Researcher: A tryptophan on a helix of the bacterial mycofactocin biosynthesis chaperone MftB lies among the heavy-chain loops of a designed antibody Fv. I want to understand what that residue and its neighbours ask of a binder.

The target, MftB, is: MRSESVCLLNEGVQVRSERFGLLFYDYRGPRLYFLPTKDLIKDHFFNGKHTVSNLIEYICAKHREWPCLMVKKWLNHALDMLEGKGLIYEQSVC

The starting Fv is: VH: EVQLVQSGAEVKKPGASVKVSCKASGYDFLMYNIHWVRQAPGQGLEWIGYINIFFGEKTYARKFQGRVTMTADTSTSTVYMELSSLRSEDTAVYYCARTDLFLPAKFDYWGQGTLVTVSS VL: DVQVTQSPSSLSASVGDRVTITCRSSQSLLGGFLNDYLSWYLHKPGKAPQLLIYEVSNRASGVPDRFSGSGSGTDFTLTISSLQPEDFATYYCQQYDGFLYTFGQGTKVEIK

Folding the sequences together gives this model.
């Protein structure tokens, strides 16, 4: 289910790529959150043009030394945390 | 039920190495970093470095570069810190502690500490 | 590297007193945004350090509500609203800079 979803920023949330991760700004609060994801997740992933499975495939292709099942687990943990903080939401694409 | 259990006290001579273990239980070992922090007698807490177990990557404080090595054994859920070329000022209690991969400033569980004494 | 300075180095207070400890980072990180990865720890002799506050103001599980954290930019504060006998300890702040971690030098709180 999640693998065929896109992730979108909630209204009032912006993101940018920074050294060693992603910086989320939530001007509804206001609040800031830094997700230490290295260069593995680009800020434009959250524009809804790429599915979770697309990002998993990209990371696994770039890092063949990592088991792809573990990349999926890592990414899901990151996305669950962002969703739990109200920064993103998922939308299925069929 | 999260626990970090460290190996016992060590007495070493200057120039030797010490290897301290930290065995984790009660949580998903790969989703957390393990940090090492020490306190010398009469001094404050000092961060040594951490290992990202998921990626197998290590980051060390500049003071310890070249003298510290951190490793993990995922089959036993155990992290090791080895400090080489020991000096008397390395006498300290050494702690391991965990952080969630995505909550980098939250050291929520700590090991009990391991006293390392370096004396001639 | 970020330097972190705590103030005061020590203090004596009575049970019931309001205690304030400050922590200053030497650099603003990403416009002050990374500086919000600042945490506070309590350390008693013979015990492991204990997390009190993370991300400036979030109280860790099981920490009494007399402990609070505040601040922004480079200046942060731990407040104990009504000091209890069990609160005598050394307190440390810690700054994450996106790569490295730095503890303050510590503040020893002694009960009169």
């Amino acid at each position: 289910m999640r693998s065929e979803s896109v992730c979108l920023l909630n209204e009032g949330v912006q993101v940018r790529s920074e050294r060693f991760g992603l910086l989320f700004y939530d001007y509804r609060g206001p609040r800031l959150y830094f997700l230490p994801t290295k260069d593995l997740i680009k800020d434009h992933f959250f524009n809804g043009k790429h599915t979770v499975s697309n990002l998993i495939e990209y990371i696994c292709a770039k890092h063949r030394e990592w088991p792809c099942l573990m990349v999926k687990k890592w990414l899901n943990h990151a996305l669950d945390m962002l969703e739990g903080k109200g920064l993103i939401y998922e939308q299925s694409v069929c | 039920e999260v626990q970090l259990v460290q190996s016992g006290a060590e007495v070493k001579k200057p120039g030797a190495s010490v290897k301290v273990s930290c065995k984790a239980s009660g949580y998903d070992f790969l989703m957390y970093n393990i940090h090492w922090v020490r306190q010398a007698p009469g001094q404050g807490l000092e961060w040594i470095g951490y290992i990202n177990i998921f990626f197998g990557e290590k980051t060390y404080a500049r003071k310890f570069q070249g003298r510290v090595t951190m490793t993990a054994d995922t089959s036993t859920s155990t992290v090791y810190m080895e400090l080489s070329s020991l000096r008397s000022e390395d006498t300290a209690v050494y702690y391991c502690a965990r952080t969630d991969l995505f909550l980098p400033a939250k050291f929520d569980y700590w090991g009990q500490g391991t006293l390392v004494t370096v004396s001639s | 590297d970020v330097q972190v300075t705590q103030s005061p180095s020590s203090l004596s207070a009575s049970v019931g007193d309001r205690v304030t400890i400050t922590c200053r980072s030497s650099q603003s990180l990403l416009g002050g945004f990374l500086n919000d990865y600042l945490s506070w720890y309590l350390h008693k002799p013979g015990k492991a350090p204990q997390l009190l506050i993370y991300e400036v103001s979030n109280r860790a599980s099981g920490v009494p509500d007399r402990f609070s954290g505040s601040g922004s930019g480079t200046d942060f504060t731990l407040t104990i609203s009504s000091l209890q006998p069990e609160d005598f300890a050394t307190y440390y702040c810690q700054q994450y800079d996106g790569f490295l971690y730095t503890f303050g030098q510590g503040t020893k709180v002694e009960i009169k």

Modeller: That is Trp74. Binder residues take H: or L: for the heavy or light chain, target residues have no prefix, and numbering is sequential along each chain. However plausible they seem, all the structures and binding effects here are computed, not measured.

Researcher: Is the interaction likely to be reinforced by H:D28W together with L:F99L?

Modeller: No, it is predicted to be undermined. H:Asp28 in CDR-H1 forms a salt bridge with Lys73, and L:Phe99 in CDR-L3 rests against Phe20. Neither replacement settles into a position that can be trusted. Losing the charge pair or the aromatic contact could each be responsible. The starting design remains the current lead.

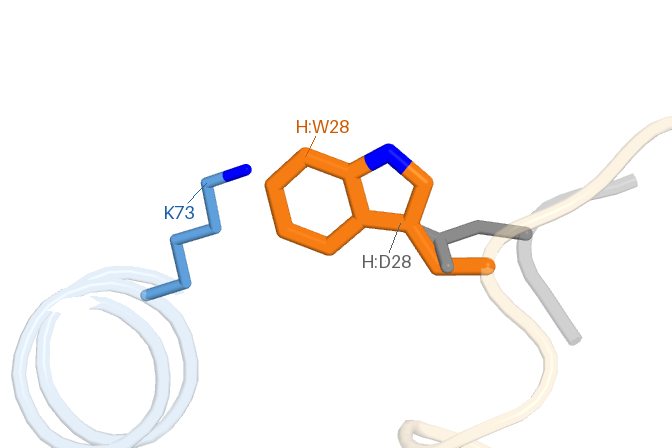
H:D28W is shown near Lys73, with the old side chain gray, the new one orange and the target residue blue. Only one of the repeated predictions is pictured each time, with dashes for its possible hydrogen bonds; the discussion ignores those that don't recur across predictions.

Researcher: With H:E57R, would the binder hold the target more firmly?

Modeller: No, less firmly in the prediction. H:Glu57 in CDR-H2 pairs with Lys38. Arginine still touches that lysine but brings a positive charge next to it, which probably turns attraction into repulsion.

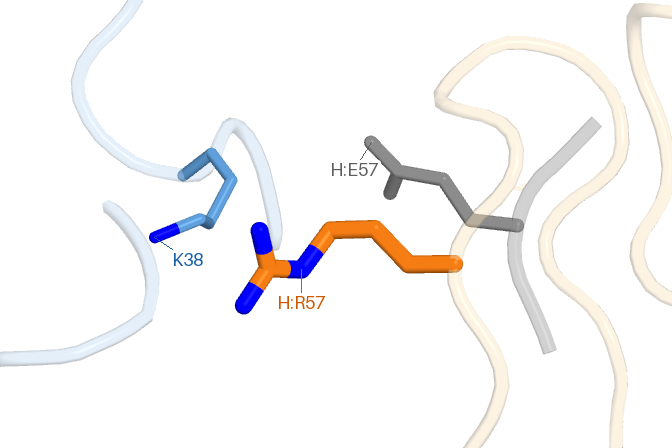
H:E57R is shown beside Lys38.

Researcher: A colleague asks whether the H:L101Q variant binds more poorly or more strongly than the current lead. What is your opinion?

Modeller: It is predicted to bind more strongly. H:Leu101 in CDR-H3 only grazes Pro36 and Trp74, whereas glutamine makes a hydrogen bond to Trp74. Tryptophan is mostly hydrophobic, but its ring NH can donate to an amide oxygen, so a polar partner plausibly does more here than a loosely placed leucine. H:Asp28 also gains packing against Lys73. This variant becomes the current lead.

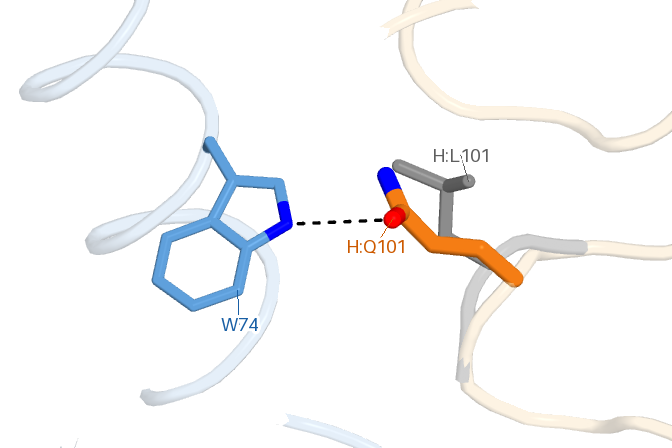
H:L101Q is shown beside Trp74.

Researcher: Describe the change in predicted affinity from H:E57D with H:F102L.

Modeller: Predicted affinity falls sharply. H:Asp57 preserves the salt bridge to Lys38. H:Phe102 in CDR-H3 nestles among Leu35, Pro36, Thr37, Trp74, His77 and Ala78, with a backbone hydrogen bond to Tyr33. Leucine picks up Met81 but loses Thr37, Trp74 and that bond. Nearby, H:Met31 loses His77 and H:Phe54 loses Trp74. I suspect the missing ring, though this pair cannot separate the two mutations.

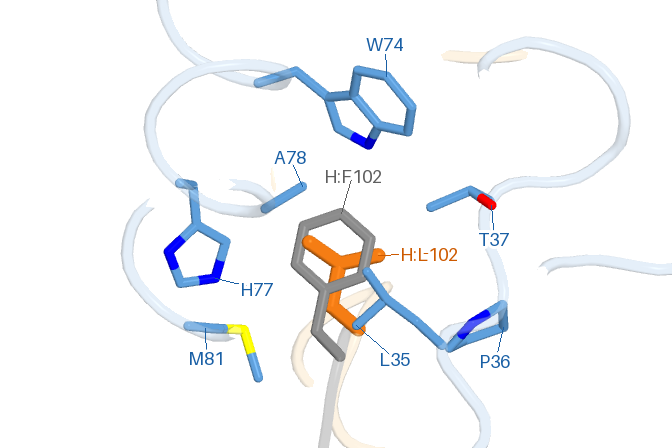
H:F102L is shown among Leu35, Pro36, Thr37, Trp74, His77, Ala78 and Met81.

Researcher: Assuming the H:D28Y variant were built, would it beat the current lead?

Modeller: Probably not; it is expected to fall short. The CDR-H1 aspartate both lies against Lys73 and pairs with its charge, while tyrosine hardly reaches it. A larger, neutral side chain seems a poor exchange for that salt bridge.

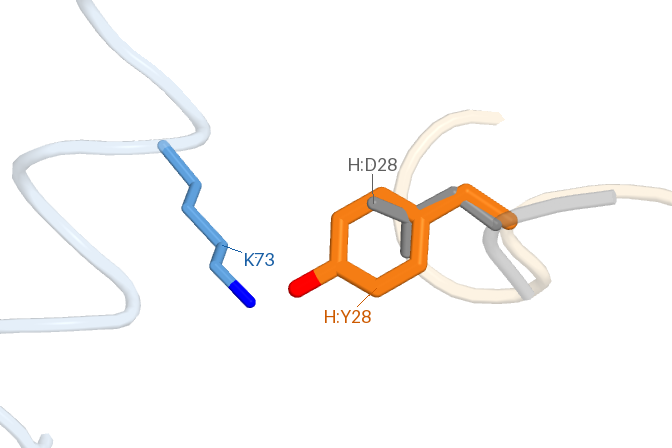
H:D28Y is shown near Lys73.

Researcher: Is H:D100L likely to reinforce the interaction?

Modeller: No, the prediction has it badly undermined. H:Asp100 in CDR-H3 touches His77 and hydrogen-bonds to it. Leucine keeps the touch but has no polar atoms for the bond. A salt bridge from L:Glu55 in CDR-L2 to Lys85 also disappears, as does the packing of H:Asp28 against Lys73. Simply filling the space beside His77 appears insufficient.

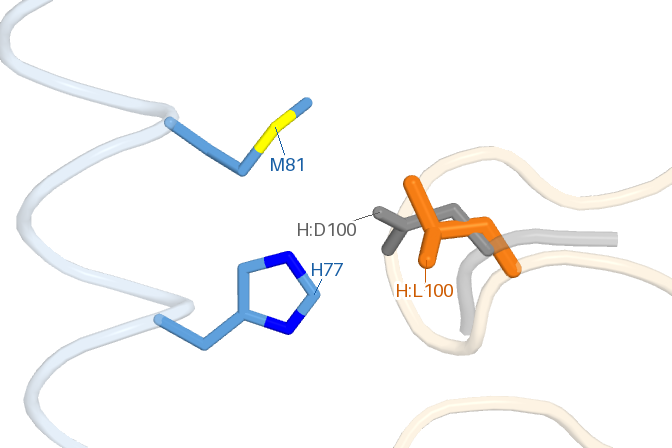
H:D100L is shown with His77 and Met81.

Researcher: Would the binder grip more firmly with H:Q101V?

Modeller: No, its modelled grip is less firm. Valine cannot make glutamine's hydrogen bond to Trp74 and merely brushes Pro36. Its CDR-H3 neighbour H:Phe102 also loses the backbone bond to Tyr33. Both leucine and valine trail glutamine, which supports the idea that the polar contact matters.

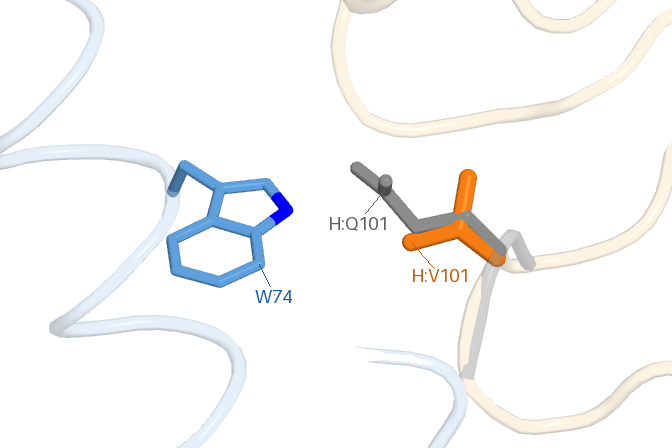
H:Q101V is shown beside Trp74.

Researcher: My colleague wonders how H:E57R compares now that the current lead carries H:Gln101. What do you think?

Modeller: It is again predicted to bind more poorly. The CDR-H2 salt bridge gives way to a positive charge close to Lys38, and H:Asp28 stops packing against Lys73. The gain in CDR-H3 does not seem to make the charge mismatch tolerable.

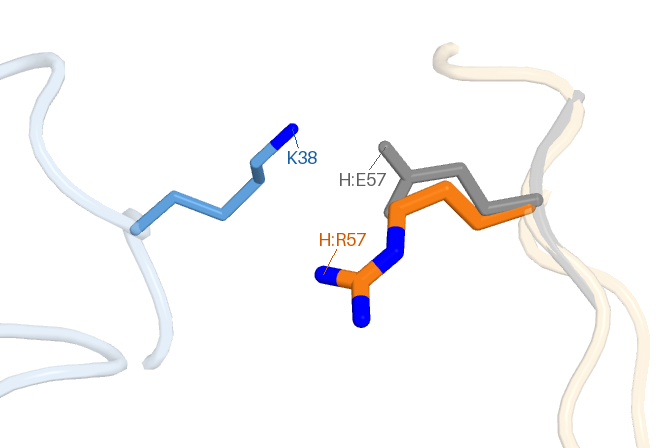
H:E57R is shown with Lys38.

Researcher: What happens to predicted affinity with H:D100Q?

Modeller: It drops steeply. Glutamine gives up aspartate's hydrogen bond and packing with His77, leaving only a faint contact with Met81. The bridge between L:Glu55 and Lys85 goes too. Polarity alone is apparently not enough at this CDR-H3 position; aspartate's shorter reach, its charge or both may be needed.

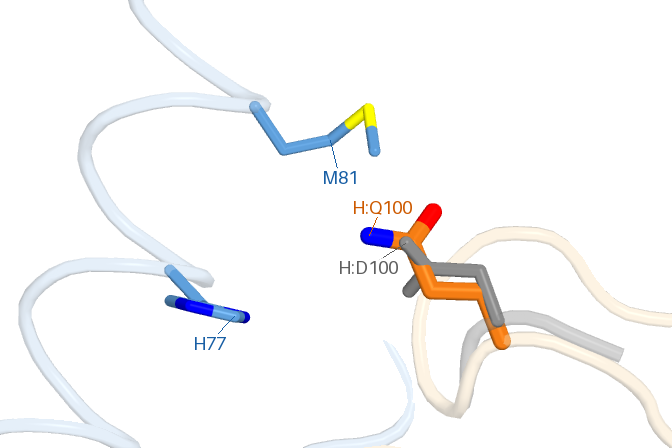
H:D100Q is shown with His77 and Met81.

Researcher: If a variant with H:L30F and L:G32L were built, would it outdo the current lead?

Modeller: Most likely, yes, by the prediction. In CDR-H1, H:Phe30 lies against Met70 as leucine did, and an aromatic face often suits methionine's polarizable sulfur. In CDR-L1, neither L:Gly32 nor L:Leu32 keeps a steady contact with the target. Elsewhere, L:Tyr37 gains packing against Tyr33 while H:Asp28 loses its packing against Lys73. Neither mutation can take sole credit, and both go into the current lead.

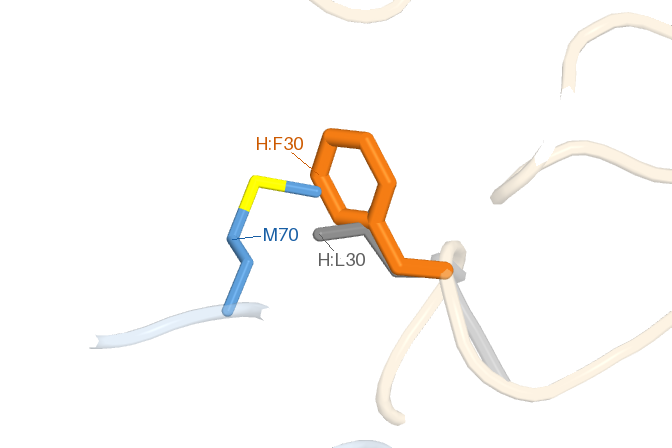
H:L30F is shown beside Met70.

Researcher: Is the interaction likely to be strengthened by H:L103E?

Modeller: No, it is predicted to stay much as it is. Like leucine, glutamate at this CDR-H3 position touches Met81, and it adds a salt bridge to Lys85. L:Phe33 gains Leu23, while L:Tyr37 loses Tyr33. The cost of drawing a charge out of water may cancel the new attraction. H:Leu103 stays.

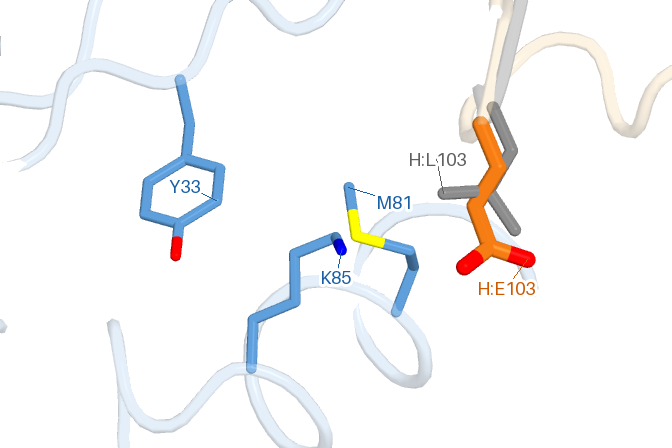
H:L103E is shown with Tyr33, Met81 and Lys85.

Researcher: Would L:D36N give a firmer hold?

Modeller: No, the computed hold is about as firm as before. L:Asp36 in CDR-L1 has no lasting contact with the target, whereas asparagine hydrogen-bonds to the backbone of the target's Leu32. That bond may simply replace one with water. The mutation is not carried forward.

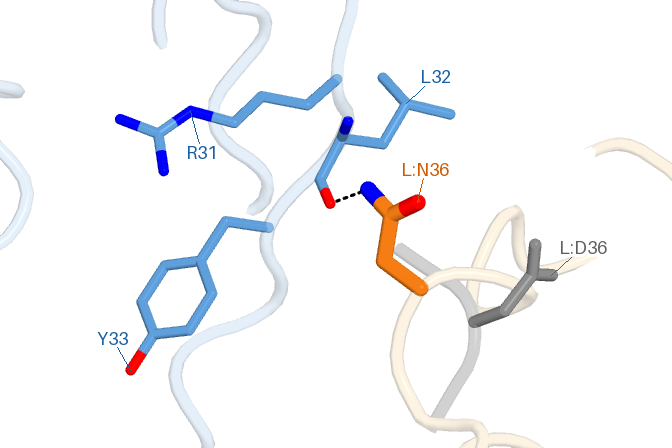
L:D36N is shown near the target's Arg31, Leu32 and Tyr33.

Researcher: My colleague asks whether H:F54W with H:F102V binds better or worse than the current lead. Your view?

Modeller: Far worse, as modelled. In CDR-H2, H:Trp54 keeps phenylalanine's contacts with Trp66, Met70 and Trp74 and adds Val71. In CDR-H3, H:Val102 retains Leu35, His77, Ala78 and Met81 but loses Pro36, Thr37, Trp74 and the backbone bond to Tyr33. H:Pro104 picks up Pro36. Valine is probably too small for the pocket, although a penalty from the bulkier H:Trp54 cannot be excluded.

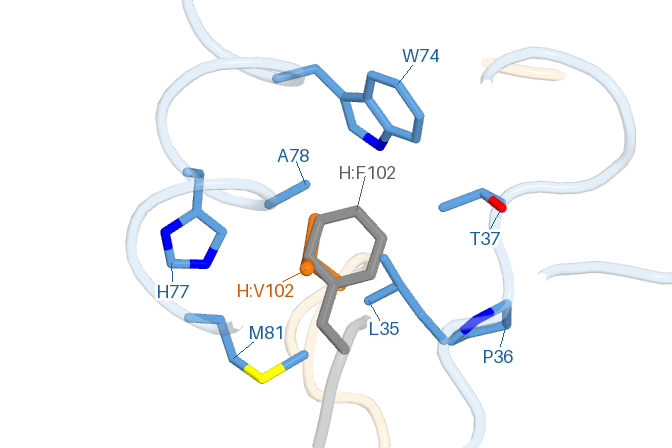
H:F102V is shown among Leu35, Pro36, Thr37, Trp74, His77, Ala78 and Met81.

Researcher: Describe what H:F55Y does to predicted affinity.

Modeller: It holds steady. Either ring at this CDR-H2 position sits against Lys38, Leu40, Trp66 and Trp74, and tyrosine adds a hydrogen bond to the Pro36 backbone. Some packing appears elsewhere, including H:Phe54 against Val71, but H:Phe102 loses Pro36. The shared ring seems to do the useful work, and H:Phe55 stays.

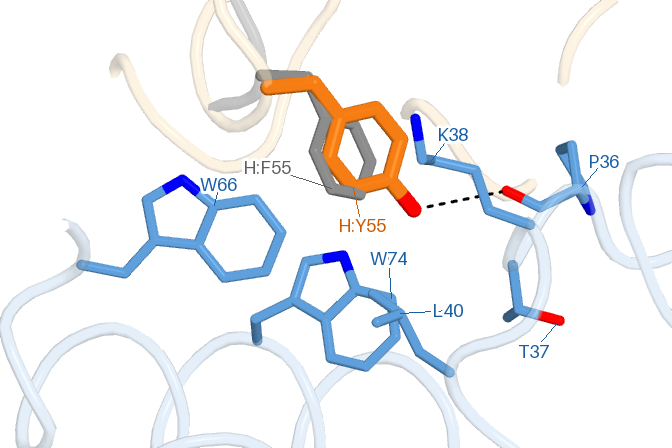
H:F55Y is shown with Pro36, Thr37, Lys38, Leu40, Trp66 and Trp74.

Researcher: Supposing H:F30D were built, would it beat the current lead?

Modeller: Probably not; its predicted binding falls short. Aspartate still touches Met70 from CDR-H1, but a small charged group is presumably a poorer partner for methionine than a broad nonpolar ring. H:Phe102 also loses Thr37. A contact can survive while its chemistry becomes less favorable.

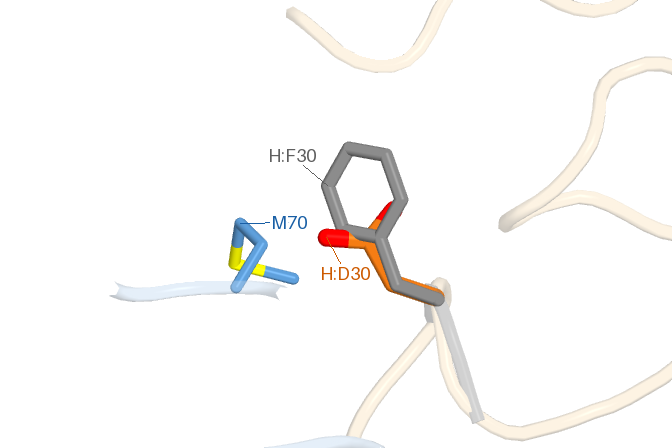
H:F30D is shown beside Met70.

Researcher: Is H:F102I likely to reinforce binding?

Modeller: No, it is expected to undermine it. Isoleucine keeps Leu35, Trp74, Ala78 and Met81 but loses Pro36, Thr37, His77 and the backbone bond to Tyr33. New contacts from its CDR-H3 neighbours, H:Leu103 with Lys85 and H:Pro104 with Pro36, do not make up the difference. This mutation comes alone, so it is the clearest sign that the pocket prefers phenylalanine to a smaller aliphatic side chain.

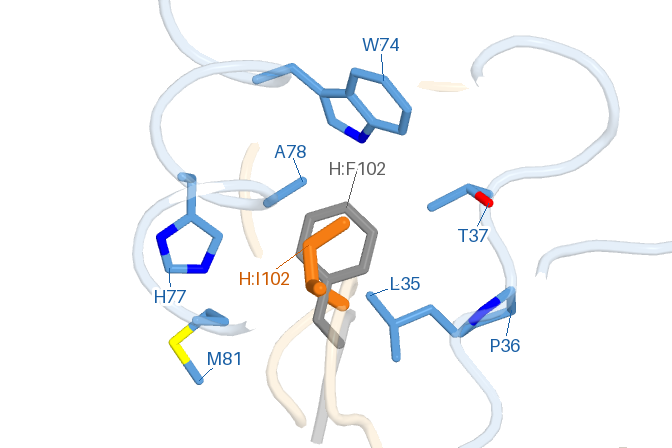
H:F102I is shown among Leu35, Pro36, Thr37, Trp74, His77, Ala78 and Met81.

Researcher: With H:Phe30 and L:Leu32 in place, would H:D100Q hold the target more firmly?

Modeller: No, far less firmly in the prediction. This time glutamine skims His77, but it again lacks aspartate's hydrogen bond and close packing. Losing that bond is common to the leucine and glutamine variants, which suggests it anchors CDR-H3.

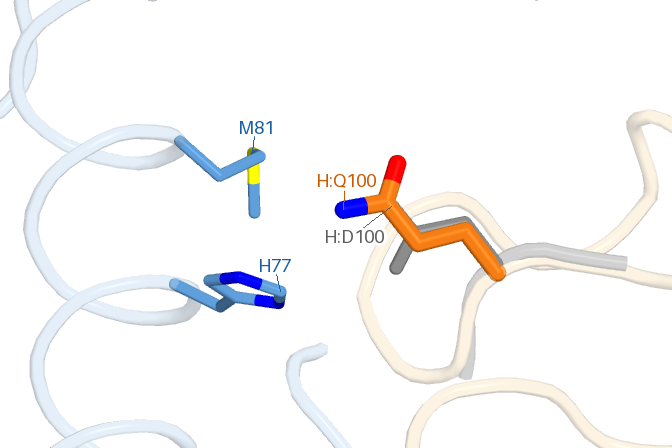
H:D100Q is shown near His77 and Met81.

Researcher: My colleague wants to know how L:G98N compares with the current lead. What is your opinion?

Modeller: It is predicted to bind more strongly, and it is kept. Neither glycine nor asparagine at this CDR-L3 position stays in touch with the target, but the adjacent L:Phe99 gains packing against Phe20, Phe34 and Pro36. Replacing a flexible glycine may steady the loop and present that ring better, though this is an inference. The gain comes despite H:Phe102 losing Thr37 and its backbone bond to Tyr33, and L:Tyr37 losing its packing against Tyr33.

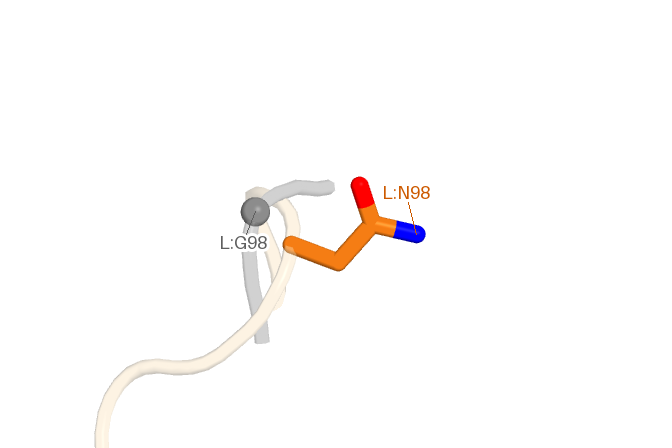
L:G98N is shown, with no target residue close enough to be drawn.

Researcher: Which design comes out best overall?

Modeller: The one carrying H:L30F, H:L101Q, L:G32L and L:G98N. Its predicted binding is far better than the starting design's, and its interface is modelled with confidence.

Its sequence is: VH: EVQLVQSGAEVKKPGASVKVSCKASGYDFFMYNIHWVRQAPGQGLEWIGYINIFFGEKTYARKFQGRVTMTADTSTSTVYMELSSLRSEDTAVYYCARTDQFLPAKFDYWGQGTLVTVSS VL: DVQVTQSPSSLSASVGDRVTITCRSSQSLLGLFLNDYLSWYLHKPGKAPQLLIYEVSNRASGVPDRFSGSGSGTDFTLTISSLQPEDFATYYCQQYDNFLYTFGQGTKVEIK

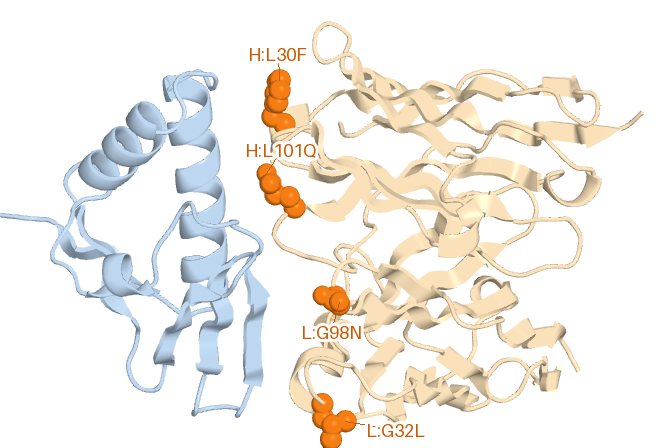
The whole final complex is shown with the target pale blue, the binder pale orange and the side chains that differ from the start as orange spheres.

Researcher: What, then, does this target want from a binder?

Modeller: The predictions favor aromatic packing around Trp74, supported by well-placed polar groups. In CDR-H3, that means aspartate at H:100 bonding to His77, glutamine at H:101 bonding to Trp74, and phenylalanine at H:102 filling the pocket between Leu35, Pro36 and the helix. H:Met31, H:Phe54 and either phenylalanine or tyrosine at H:55 also surround Trp74. Met70 appears to prefer a nonpolar partner such as H:Phe30, and Lys38 an acidic one such as H:Glu57.

On the light chain, L:Phe33 and L:Leu34 cover the target's Leu32, L:Tyr37 bonds to the Phe34 backbone, and L:Glu55 pairs with Lys85. L:Phe99 lies against Phe20, Phe34 and Pro36, with asparagine favored over glycine beside it, so positions next to a contact deserve attention too.

The predictions argue against a smaller aliphatic residue at H:102, leucine or glutamine at H:100, leucine or valine at H:101, a positive charge facing Lys38, and aspartate against Met70. They also prefer aspartate to an aromatic residue at H:28, although its salt bridge is not among the final design's contacts. Added polar bonds at H:55, H:103 and L:36 leave predicted affinity about level, so a new bond is not by itself a reason to keep a mutation.